Q: What chemical problem does this site pose for a binder?

A: The target is a gamma-glutamylcyclotransferase AIG2-like domain-containing protein from Pseudomonadota. Its largely helical site mixes hydrocarbon side chains with arginines and serines, so a binder must cover greasy surface while accommodating polar groups. All structures and binding effects here are computed, not measured.

Q: Here is the target: MNRYLFVYGTLIWGRADPGIQSRVKLGCSRVGRGSVRGRLYDLGAYPGVILSGGKGDRVRGVLLRLRSPSALLPLLDHYEEPLGVASRRGLFGRRLVEVRLDSGRRVEAWVYGLNRVSRGARRVEVWSADDEGTHRPNQAMQPSS

And the starting 80-residue minibinder: SFYEIIDEILESGAGSDKKYELSKRFQAEVVEDSSEEDKKDMKELVEILREFYKEKVAKNYSEDDKSTLEILELLLKRLN

Is L45F, in the binder's helix 3, a replacement I'd regret ordering?

A: No, predicted binding improves. The starting design has no convincing bound arrangement, whereas F45 settles against target A71 and L72, plausibly because its ring covers more hydrophobic surface. This candidate becomes the parent, the design later replacements build on.

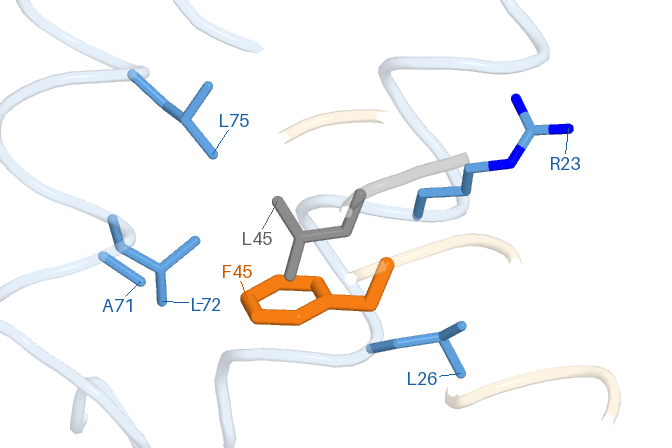
L45F near target A71 and L72, with the old side chain gray, the new one orange and target residues blue. These views use one predicted model apiece and draw its polar contacts as dashes; some don't hold up in repeat predictions, and the text doesn't count them.

Q: Does D7M/I48M push affinity up or down?

A: Sharply down in the prediction, with no reliable docking. In helix 1, D7 had a salt bridge to target R3 and hydrogen bonds to S68 and the S70 backbone, which methionine cannot reproduce. In helix 3, I48 lay against target R23 and L75. Either replacement could be responsible.

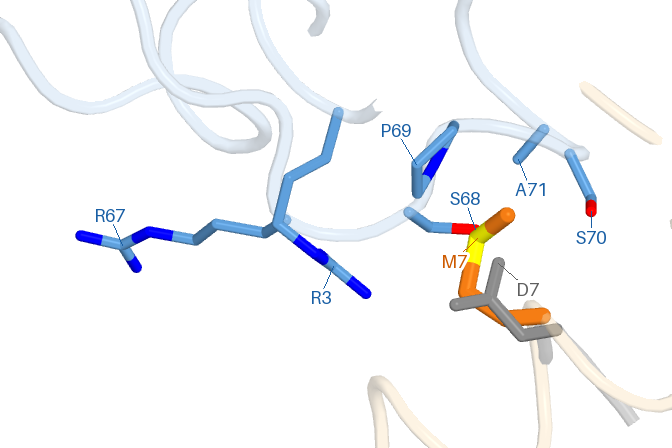
D7M overlaid on the parent's pose, near target R3, S68 and S70.

Q: Is binding preserved with I48A/E55Q?

A: No, modelled binding collapses and the placement becomes uncertain. Alanine probably cannot fill isoleucine's space against target R23 and L75. E55, also in helix 3, only grazed target H78, but its share is untested.

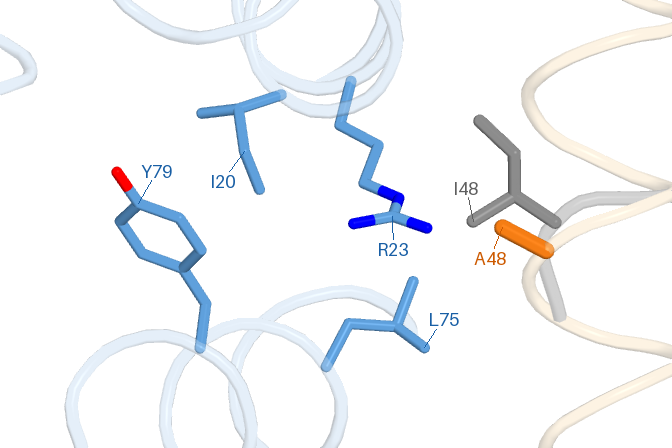
I48A near target R23 and L75.

Q: Would I regret Y3W/I48L?

A: No, predicted binding improves greatly. In helix 1, W3 gives up tyrosine's hydrogen bond to the target's L26 backbone but spreads over L26, G27, R67 and S68. L48 keeps target R23 and L75 and adds Y79, while F45 also reaches L75. Broader packing may explain the gain, though neither replacement can be credited alone. This is the new parent.

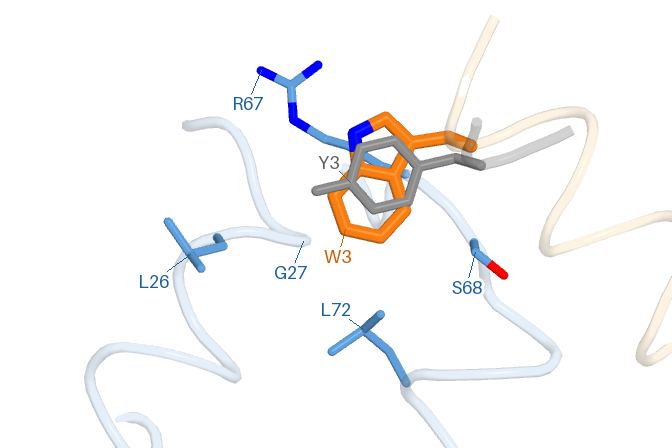
Y3W near target L26, G27, R67 and S68.

Q: Which way does I6L/F45M move affinity?

A: Down, by the computation. F45 touched target L26, A71, L72 and L75; flexible methionine keeps only L75 and adds R23. Binder F52 also loses L75. Position 6, in helix 1, makes only faint contact either way, so the missing ring is the likelier cause.

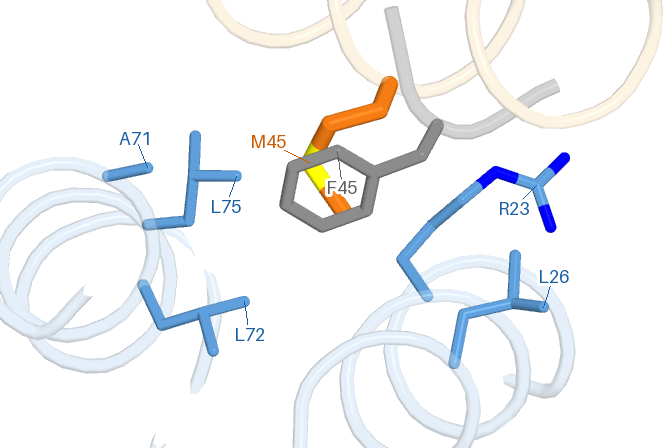
F45M near target R23, L26, A71, L72 and L75.

Q: Does binding survive E36P/K56Q?

A: It is predicted to survive and improve. Both positions are in helix 3 and had no lasting target contact. P36 still has none, Q56 brushes target H78, and L48 gains target V24. These small shifts don't clearly explain the benefit. Both replacements carry forward into the parent.

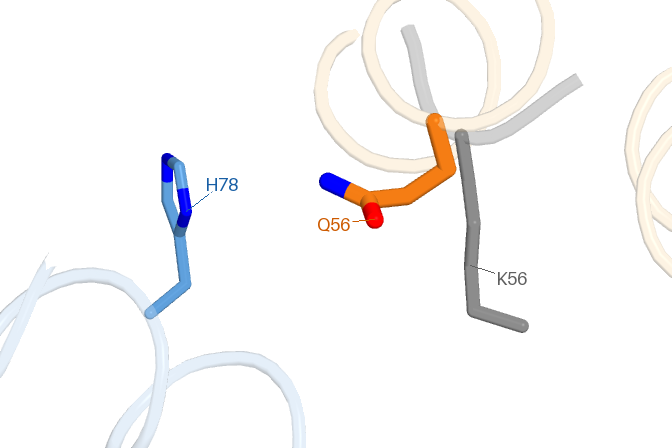
K56Q near target H78.

Q: Is L48A an order I'd regret?

A: Probably; expected binding is far weaker. Leucine touched target R23, V24 and L75, while alanine reaches only R23. Binder E44 loses R23 too, and new contacts from E11 and F45 don't compensate. This lone replacement suggests that position 48 needs hydrophobic bulk.

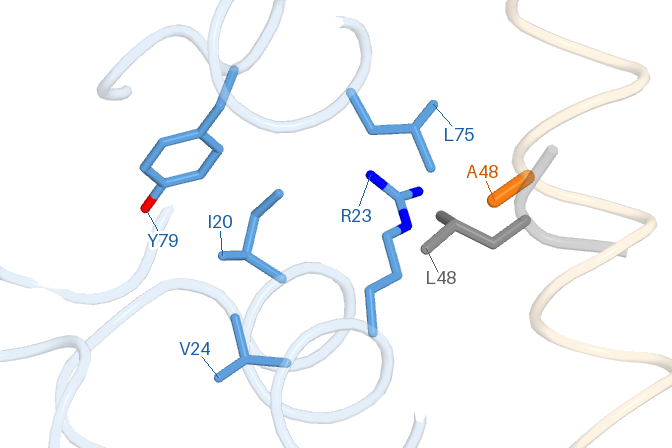
L48A near target R23, V24 and L75.

Q: What's your opinion of D7I/F52N for affinity?

A: It falls steeply in the model, leaving no credible complex. Isoleucine cannot make D7's hydrogen bond to target S68. In helix 3, small, polar asparagine replaces a ring that rested on target P74, L75 and H78. Both losses could matter.

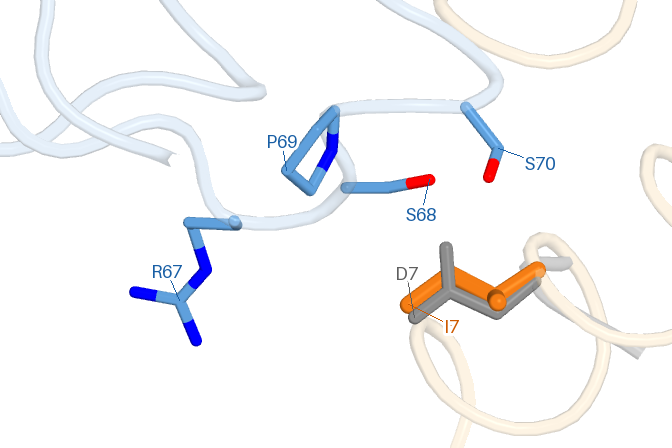
D7I overlaid on the parent's pose, near target S68 and S70.

Q: Is binding retained with D7G/E32D?

A: No, the prediction is much worse. Glycine loses the hydrogen bond and merely skims target S68 and S70, although binder E11 gains packing against S70. Position 32, in helix 2, makes no persistent contact before or after.

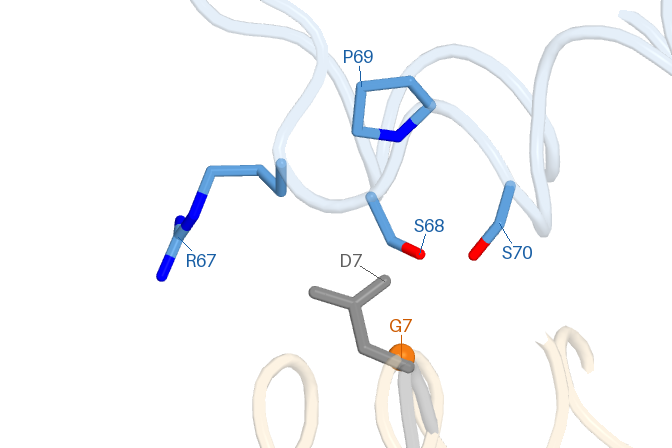
D7G near target S68 and S70.

Q: Would ordering F45Q be a mistake?

A: Probably; computed binding drops drastically, with no dependable binding geometry. A polar amide is presumably a poor substitute for a ring nestled among target L26, A71, L72 and L75.

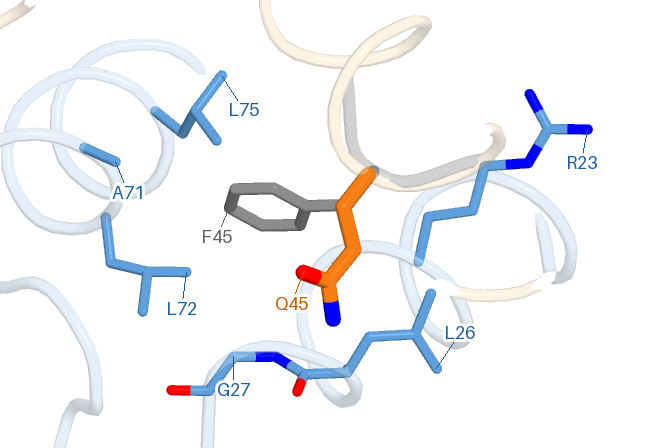
F45Q overlaid on the parent's pose, near target L26, A71, L72 and L75.

Q: Does D7G alone raise or lower affinity?

A: It lowers predicted affinity. The hydrogen bond and packing at target S68 dwindle to a faint touch, and glycine may also loosen the helix. The drop is smaller than with E32D included, which the contacts don't explain.

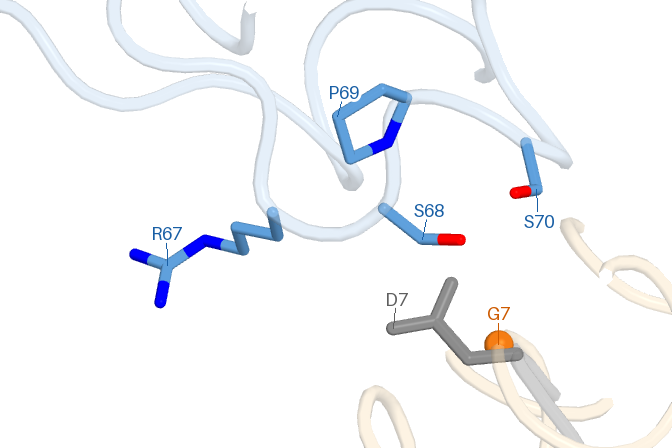
D7G near target R67 and S68.

Q: Does binding hold with D7G/I71A?

A: No, it is predicted to fall heavily. G7 has no stable contact, F45 loses target L26 and L48 loses target V24, though E11 packs against S70. Binder position 71, in helix 4, stays off the interface, so trimming it may weaken the fold's support for helix 3.

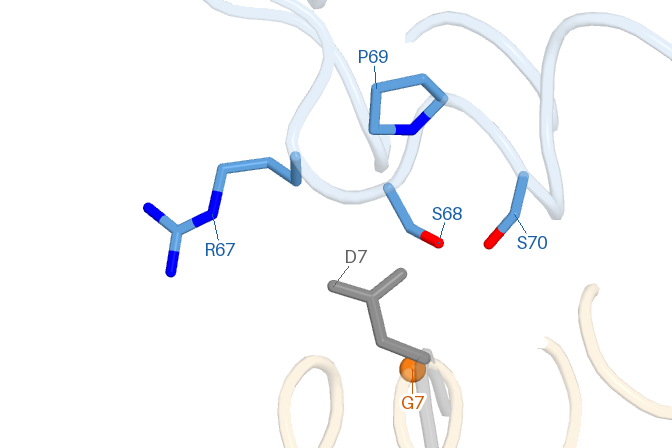
D7G near target S68, P69 and S70.

Q: Would I regret D7G/D41E?

A: Probably; modelled binding worsens. Position 41, in helix 3, contacts target L26 with either acid. G7 again lacks its hydrogen bond, W3 loses target S68, L49 loses target A71, and E11 loses its hydrogen bond to target S70. The longer acid offers no evident rescue.

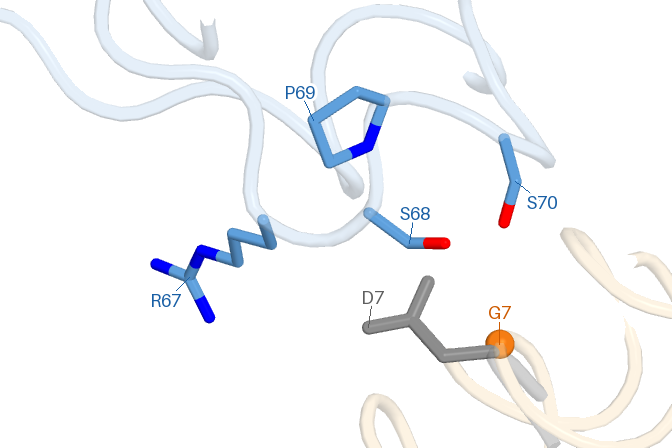
D7G near target R67, S68 and S70.

Q: Up or down for D7M/E55A?

A: Far down in the prediction, and the binder finds no trustworthy position. Methionine removes the hydrogen bond to target S68, while alanine replaces a side chain that scarcely met target H78. Position 7 is the likelier culprit, though it isn't isolated here.

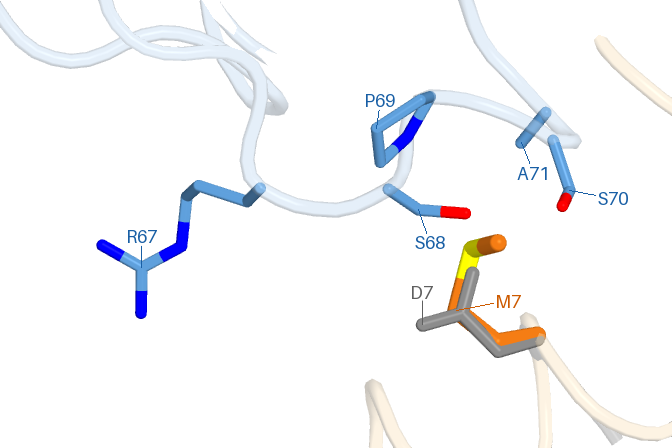
D7M overlaid on the parent's pose, near target S68 and S70.

Q: Is binding preserved with F45A/L49M?

A: No, expected binding is greatly reduced, with no well-defined complex. Alanine strips the ring from target L26, A71, L72 and L75. One helical turn away, L49 lay against A71 and L75, and methionine apparently cannot make up the deficit.

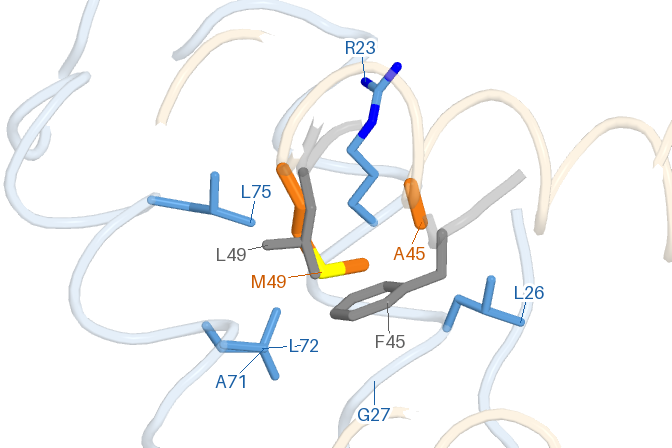
F45A/L49M near target L26, A71, L72 and L75.

Q: Is L48V/E55R one I'd regret?

A: Probably; computed binding is much poorer. Shorter valine keeps target R23 and L75 but misses V24. R55 reverses the charge and trades a glancing contact with target H78 for one with Y79. Reach or charge could be responsible.

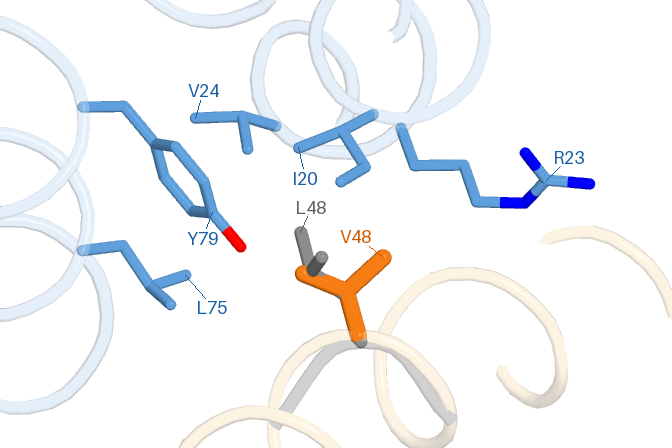
L48V near target R23, V24 and L75.

Q: Which design comes out best?

A: The one carrying Y3W/E36P/L45F/L48L's leucine in place of the original I48, plus K56Q; in full, Y3W/E36P/L45F/I48L/K56Q. It is predicted to bind far better than the start, with a confidently modelled interface.

Its sequence is: SFWEIIDEILESGAGSDKKYELSKRFQAEVVEDSSPEDKKDMKEFVELLREFYKEQVAKNYSEDDKSTLEILELLLKRLN

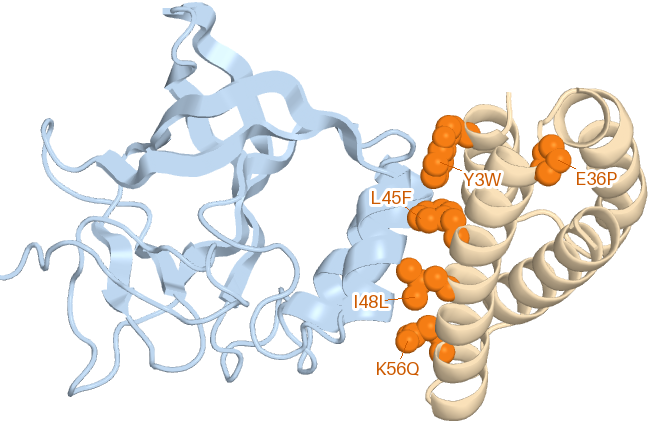
The whole final complex, with the target pale blue, the binder pale orange and side chains that differ from the start as orange spheres.

Q: What does this target want from a binder?

A: The predictions favor a hydrophobic face on helix 3: aromatic F45 against target L26, A71, L72 and L75, and leucine-sized bulk at 48 against R23, V24 and L75. L49 and F52 extend that face toward target P74 and H78, flanked by D41 on target L26 and E44 on R23, though these four are not tested individually.

On helix 1, they favor broad W3 over target L26, G27, R67 and S68, although its benefit is seen only together with I48L. A short hydrogen-bond acceptor, D7, suits target S68. L10 covers target S70 and A71, and E11 hydrogen-bonds to S70.

They argue against small or polar side chains at 45, shortening 48, and replacing D7 with glycine or a hydrocarbon-rich side chain. Positions away from the interface also deserve care, since changes there can accompany shifts in predicted binding.